Designing a minibinder against a Bacteroidota GCN5-related N-acetyltransferase

The binder covers a varied surface on this acetyltransferase: strands rich in hydrophobic and aromatic side chains, an adjoining loop, and a helix that mixes charged residues with a tryptophan. All structures and binding outcomes here come from computation, not experiment.

Target sequence: MSTANYFLKEIVASDINNIHKGLSDTDITRYYDVHFSTLEETKTQMKWYQNLKENGTGIWWGIYDKINQQFCGAGGFNDINKKHKKAEIGFWLLKEYWGKGILKEVMPQLFQIGFTKLNLNRIEGYVLSDNIKCKNALKKVNFTYEGTMREHEIKDNVKINVAIYAILKSEWSS

Starting binder, 66 residues: MFFYQPMTDKKFRQQLQILPEDQRELFREFGERLGLREQFRNEEFRRRLKGLEPQFAAVIRAYLNR

Structure prediction before any mutation:
Amino acid sequence: MSTANYFLKEIVASDINNIHKGLSDTDITRYYDVHFSTLEETKTQMKWYQNLKENGTGIWWGIYDKINQQFCGAGGFNDINKKHKKAEIGFWLLKEYWGKGILKEVMPQLFQIGFTKLNLNRIEGYVLSDNIKCKNALKKVNFTYEGTMREHEIKDNVKINVAIYAILKSEWSS
Amino acid sequence: MFFYQPMTDKKFRQQLQILPEDQRELFREFGERLGLREQFRNEEFRRRLKGLEPQFAAVIRAYLNR
């Protein structure tokens, strides 16, 4: 972590402009169901981050460049289940930070938090099947492909396949 | 690069918890009786949905678009 070029900082209400920049960009939200067209709409997302933390059901961070302190994207956990010791992971980058290997530097930091501080056993994520670059990147950080939910959703008359990836604590610590 | 974050029933219920109490009551009253998706077809519900915080519109669009 001390040698990484990117660091995590908990998202607070004052980060709204950074979050809006990302989640108002259709190239980014193409892989999300949620698109926030206005800053006013983005306030709901900021409240969601706060609610996750208050309820103990998740936590999200902004991702920052250590050299220039610029916001690069966001990532974190939601749907934390303490009984089953699992959570869903989320992650997105602003377009100018795509293809720079940031996922490979940030995922170890998130795994450290998830498996130690959050006491998780399983971290899982969902990927649209046509997102080949994401699938390739997940393999490099030791996610295991668990299957594809074929035709899981229909959106604008297009059938969508959703891939499931997960990493276990035993796979991280070995 | 992105994990896909669909607006599932579970996530939508979590989002409802951030609404003011009167709006949460509206969704509880109709959602429990009719179902989370089906309530949006009810004429009285849609009429009473007036005044819902504009910031929540994106969440509703994402949920109904599934």

The binder's opening loop lies against the target's strands, while its first and third helices meet the target helix around Thr44. Each round makes substitutions in the reference, meaning the best binder so far, which is initially the starting design.

Round 1. Would changing phenylalanine 3 to tyrosine, glutamine 5 to valine and alanine 57 to arginine hurt the binder's grip?

Prediction: Yes, it would weaken binding. The variant cannot be placed reliably. In the reference, binder Phe3 nestles among target Ile89, Phe91, Val127, Leu138 and Phe143, Gln5 hydrogen-bonds to target Glu88, and Ala57 hardly reaches the target. A hydroxyl may suit that greasy pocket poorly, and valine has no polar side chain, but their effects cannot be separated.

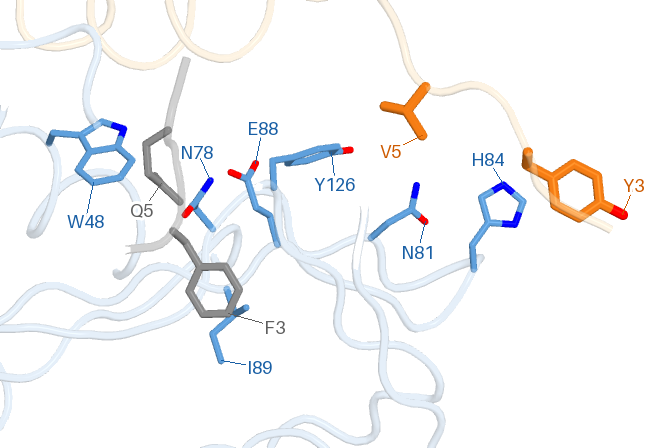
Phenylalanine 3 to tyrosine and glutamine 5 to valine, overlaid on the reference pose near target Glu88, Ile89 and Tyr126, with old side chains gray, new ones orange and target residues blue. These views use one predicted model apiece and draw its polar contacts as dashes; the text goes by what most predictions agree on, which may be fewer bonds.

Round 2. With phenylalanine 2 to leucine, proline 6 to aspartate and phenylalanine 56 to leucine, is binding tightened or loosened?

Prediction: Loosened, by the look of it. No dependable pose emerges. Binder Phe2 and Pro6 only graze the target, while Phe56 rests on target Thr44. An aspartate near target Asp33 and Glu153 might be repelled, though the smaller leucines could also matter.

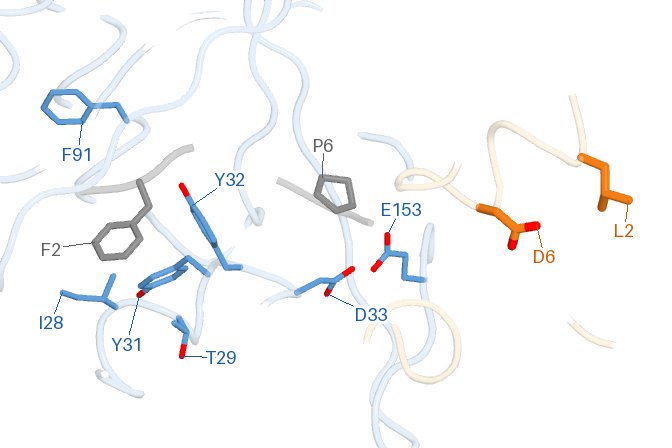
Phenylalanine 2 to leucine and proline 6 to aspartate, overlaid on the reference pose near target Tyr31, Asp33 and Glu153.

Round 3. Do glutamine 14 to histidine, glutamine 55 to asparagine and phenylalanine 56 to methionine bring about stronger binding?

Prediction: No, binding weakens. The variant's position is uncertain. In the reference, binder Gln14 hydrogen-bonds to target Asp79, and Gln55 and Phe56 both meet target Thr44. Disturbing both helices at once leaves the cause open.

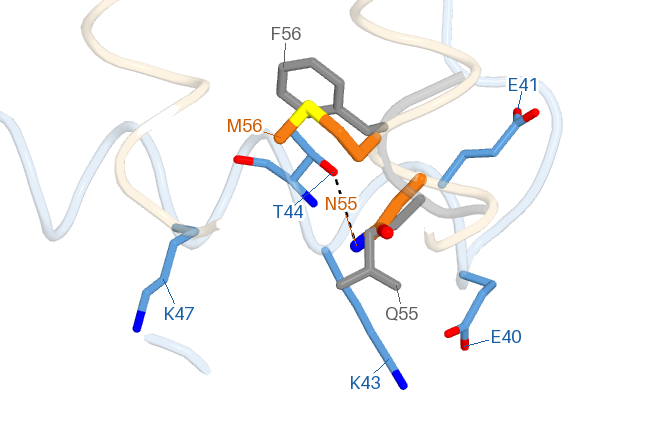
Glutamine 55 to asparagine and phenylalanine 56 to methionine, with target Glu40, Glu41 and Thr44.

Round 4. Would lysine 11 to arginine hurt the grip?

Prediction: No, it would improve it. In the binder's first helix, Lys11 forms a salt bridge with target Glu88, whereas Arg11 reaches both Glu88 and Asp79. Its broad, positively charged tip probably suits these neighbouring acids. This variant becomes the reference.

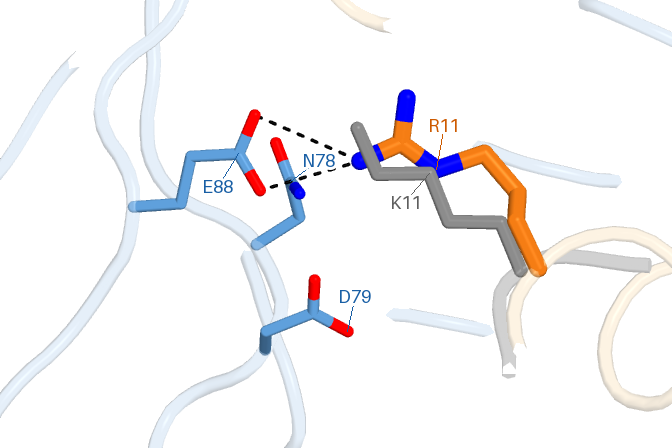
Lysine 11 to arginine, with target Asn78, Asp79 and Glu88.

Round 5. With alanine 62 to phenylalanine, is binding tightened or loosened?

Prediction: Greatly loosened, it appears. Ala62, in the binder's third helix, sits against target Val34. With the ring there, no trustworthy pose is found, so the contacts cannot say why.

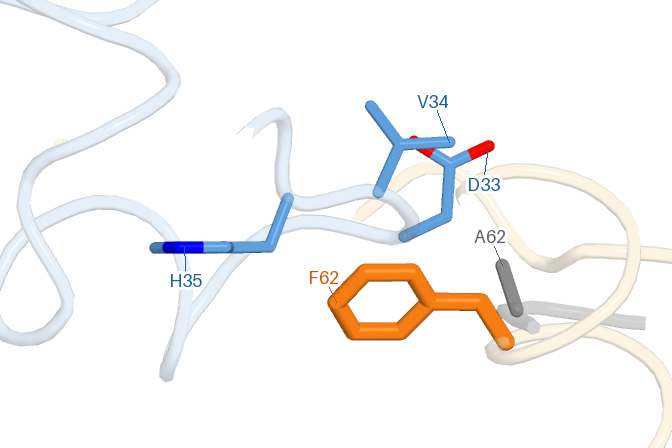
Alanine 62 to phenylalanine, with target Asp33, Val34 and His35.

Round 6. Does methionine 7 to phenylalanine bring about stronger binding than the reference's?

Prediction: No, binding weakens. Met7, in the binder's opening loop, hydrogen-bonds to target Asp33 through its backbone. Phenylalanine has the same backbone, so this contact does not explain why the variant lacks a reliable fit.

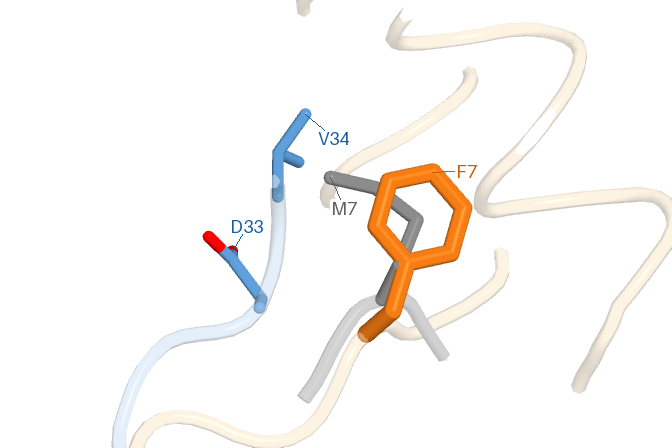
Methionine 7 to phenylalanine, with target Asp33 and Val34.

Round 7. Would glutamine 55 to arginine hurt the grip?

Prediction: Yes, it would weaken binding sharply. Binder Gln55 lies against target Glu40 and Lys43, with a backbone hydrogen bond to Thr44. Arginine brings a positive charge to this mixed patch, but without a credible pose its role is unclear.

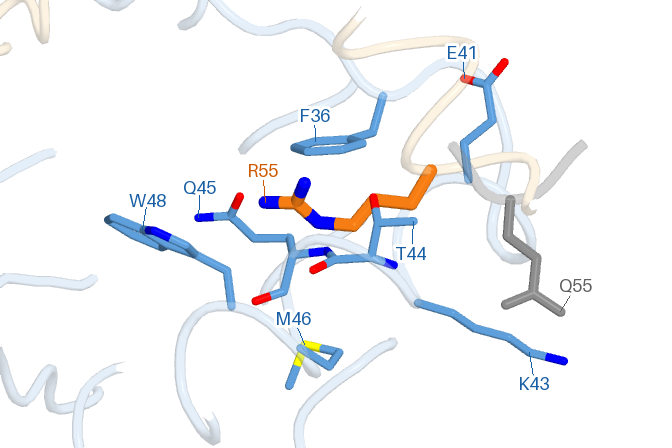
Glutamine 55 to arginine, overlaid on the reference pose near target Glu41, Lys43 and Thr44.

Round 8. With isoleucine 18 to leucine, glutamine 55 to arginine and alanine 58 to phenylalanine, is binding tightened or loosened?

Prediction: Much loosened, by the look of it. Placement is again unreliable. In the reference, binder Ile18 touches target Thr44, Lys47 and Asn51, and Ala58 fits against target Phe36 and Glu41. Arg55 alone already gives a large drop, so little can be learned about its companions.

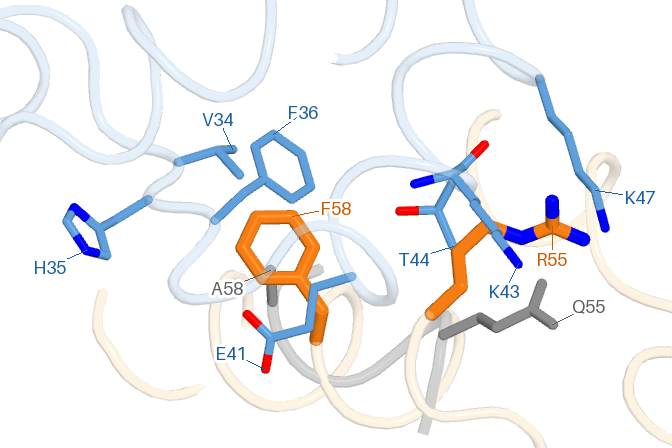
Glutamine 55 to arginine and alanine 58 to phenylalanine, overlaid on the reference pose near target Phe36, Glu41 and Thr44.

Round 9. Does alanine 62 to methionine bring about stronger binding?

Prediction: No, binding weakens greatly. Like phenylalanine, flexible methionine yields no convincing pose in place of the alanine beside target Val34. This particular reference may have trouble accommodating extra bulk there.

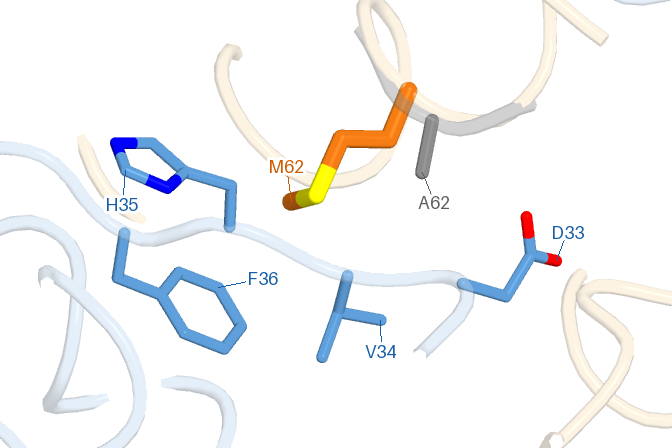
Alanine 62 to methionine, with target Val34, His35 and Phe36.

Round 10. Would proline 54 to glutamate, glutamine 55 to methionine and alanine 57 to valine hurt the grip?

Prediction: Yes, it would weaken binding severely. Binder Pro54 and Ala57 only brush target Glu41, while Gln55 is more closely engaged with the same helix. The variant has no clear placement, and no single substitution can be blamed.

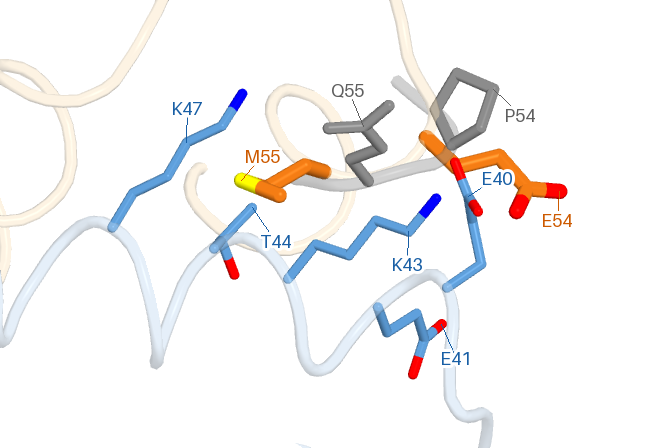
Glutamine 55 to methionine and proline 54 to glutamate, overlaid on the reference pose near target Glu40, Glu41 and Lys43.

Round 11. With phenylalanine 3 to isoleucine, alanine 58 to methionine and asparagine 65 to valine, is binding tightened or loosened?

Prediction: Loosened, and seemingly by a lot. The pose is left in doubt. Branched isoleucine may fill the hydrophobic pocket less well than binder Phe3, and methionine may crowd target Phe36, though neither is tested alone. Binder Asn65 is only at the fringe of the interface.

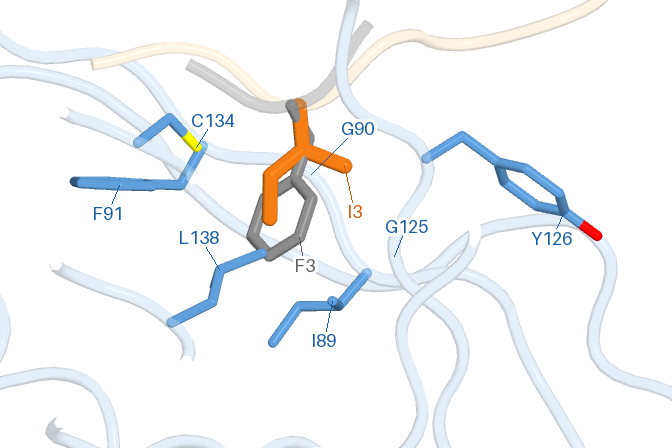
Phenylalanine 3 to isoleucine, with target Ile89, Phe91 and Leu138.

Round 12. Does proline 6 to lysine bring about stronger binding?

Prediction: No, binding weakens. Where proline makes little contact, binder Lys6 gains a salt bridge with target Glu153 and a hydrogen bond to His152. However, neighbouring Gln5 loses its hydrogen bonds to target Tyr32. A shift in the loop may outweigh the new charge pair.

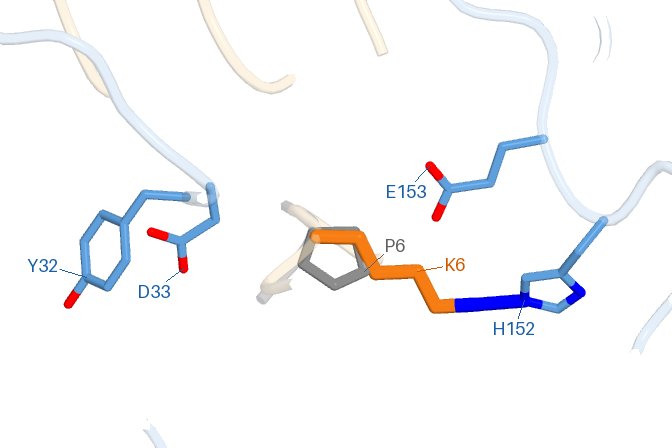
Proline 6 to lysine, with target Tyr32, His152 and Glu153.

Round 13. Would glutamine 15 to phenylalanine hurt the grip?

Prediction: No, it would improve it. Binder Gln15 leans on target Trp48, and Phe15 keeps that contact while reaching Thr44. An aromatic ring plausibly covers this nonpolar patch better than an amide. Binder Gln5 loses its hydrogen bonds to target Tyr32 here too, so that loss alone need not be decisive. Phe15 joins Arg11 in the reference.

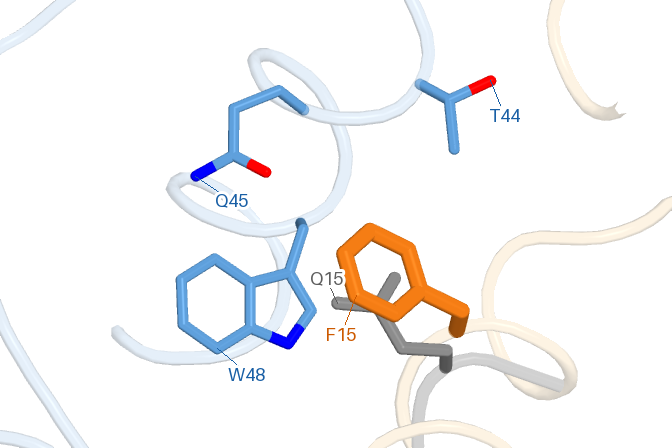
Glutamine 15 to phenylalanine, with target Thr44, Gln45 and Trp48.

Round 14. With proline 20 to phenylalanine, proline 54 to glutamate and glutamine 55 to arginine, is binding tightened or loosened?

Prediction: Tightened, by the look of it. Binder position 20 has no lasting target contact before or after. Glu54 now lies against target Glu40, and Arg55 against Glu40, Glu41 and Lys43, with a hydrogen bond to Thr44. The gain comes despite like charges nearby, target Glu41 for Glu54 and Lys47 for Arg55, and despite binder Arg11 losing target Glu88. Since Arg55 alone fares badly in an earlier reference, context seems to matter. All three substitutions are kept.

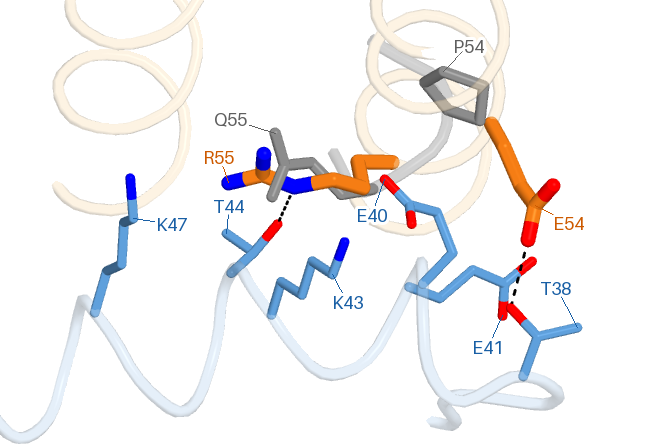
Glutamine 55 to arginine and proline 54 to glutamate, with target Glu40, Glu41, Thr44 and Lys47.

Round 15. Does proline 6 to tryptophan bring about stronger binding?

Prediction: No; binding roughly matches the reference. Binder Trp6 spreads over target Tyr126, His152 and Glu153, an area proline scarcely reaches. The extra contact brings no evident benefit, so Pro6 stays.

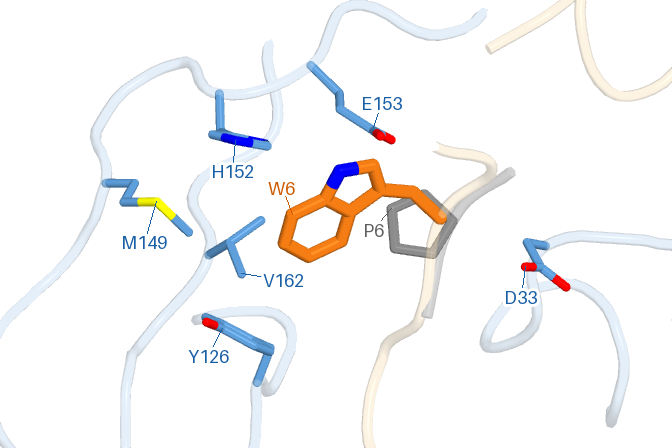
Proline 6 to tryptophan, with target Tyr126, His152 and Glu153.

Round 16. Would methionine 7 to phenylalanine, aspartate 22 to glutamate and alanine 62 to phenylalanine hurt the grip?

Prediction: No, they would improve it. Binder Phe7 extends its contact from target Asp33 to Val34, and Phe62 from Val34 to His35 and Phe36. Glu22 gives up the salt bridge Asp22 makes with target Lys47. Each phenylalanine is unfavorable alone in an earlier reference, so they may cover this loop cooperatively or depend on other changes. All three substitutions enter the reference.

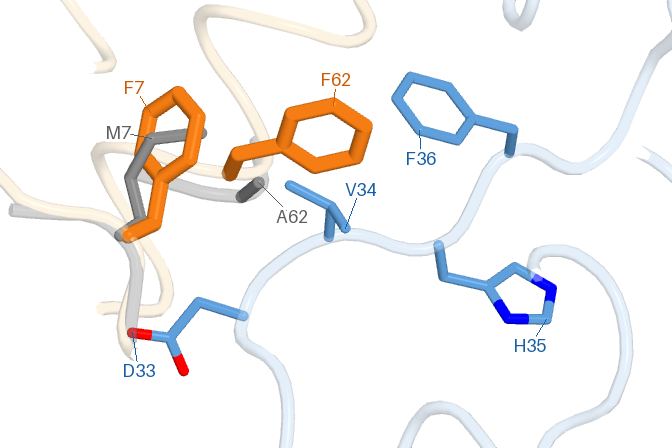
Alanine 62 to phenylalanine and methionine 7 to phenylalanine, with target Asp33, Val34, His35 and Phe36.

Round 17. With methionine 1 to tyrosine, arginine 55 to serine and phenylalanine 62 to isoleucine, is binding tightened or loosened?

Prediction: Greatly loosened, it seems. Binder position 1 trades target Ala137 for Gly99 and Lys133. Ser55 hydrogen-bonds to the backbone of target Glu40 but lacks arginine's contacts with Lys43 and Thr44, and Ile62 misses target His35. Reduced coverage is a plausible cause, though it cannot be assigned to one position.

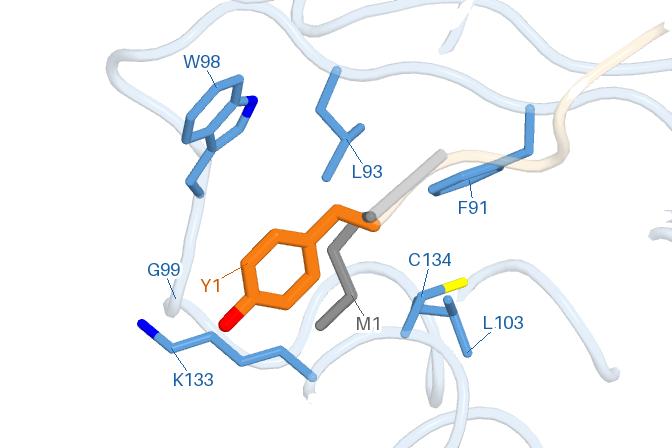
Methionine 1 to tyrosine, with target Gly99, Leu103 and Lys133.

The best design overall comes from round 16 and carries Phe7, Arg11, Phe15, Phe20, Glu22, Glu54, Arg55 and Phe62. Its interface is modelled with confidence, and it is predicted to bind far better than the starting design.

Final binder: MFFYQPFTDKRFRQFLQILFEEQRELFREFGERLGLREQFRNEEFRRRLKGLEERFAAVIRFYLNR

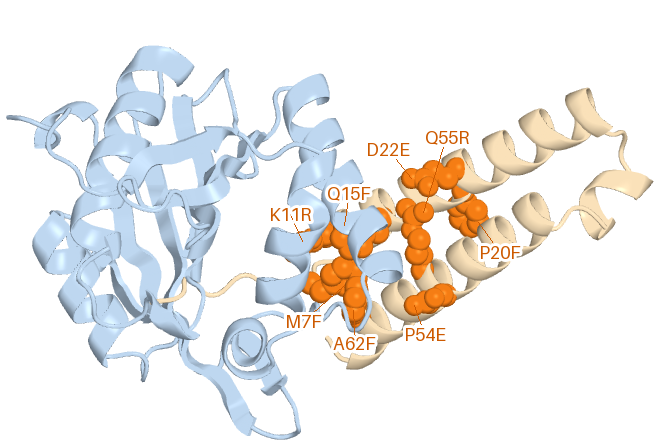
The whole final complex, with the target pale blue, the binder pale orange and side chains that differ from the start as orange spheres.

On this target, the predictions favor an aromatic opening loop, with binder Phe3 in the hydrophobic pocket and Tyr4, never varied, hydrogen-bonded to target Tyr126 and Glu153. In the first helix they favor arginine at 11 and phenylalanine at 15, each supported by a single substitution. Both end up against target Trp48, so the salt bridges Arg11 first makes are not the whole story. Hydrophobic Ile18 and Leu19 help cover target Thr44.

In the third helix, the favored design keeps a small residue at 58 and pairs Arg61 with target Glu41. Glu54 with Arg55, and Phe62 with Phe7 over the loop around target Val34, are supported only within their combinations, so avoid introducing them singly. Be wary of replacing Phe3 or shortening the side chain at 55, although that evidence comes from grouped substitutions. Avoid chasing contacts at position 6, where neither a salt bridge nor a large ring improves predicted binding.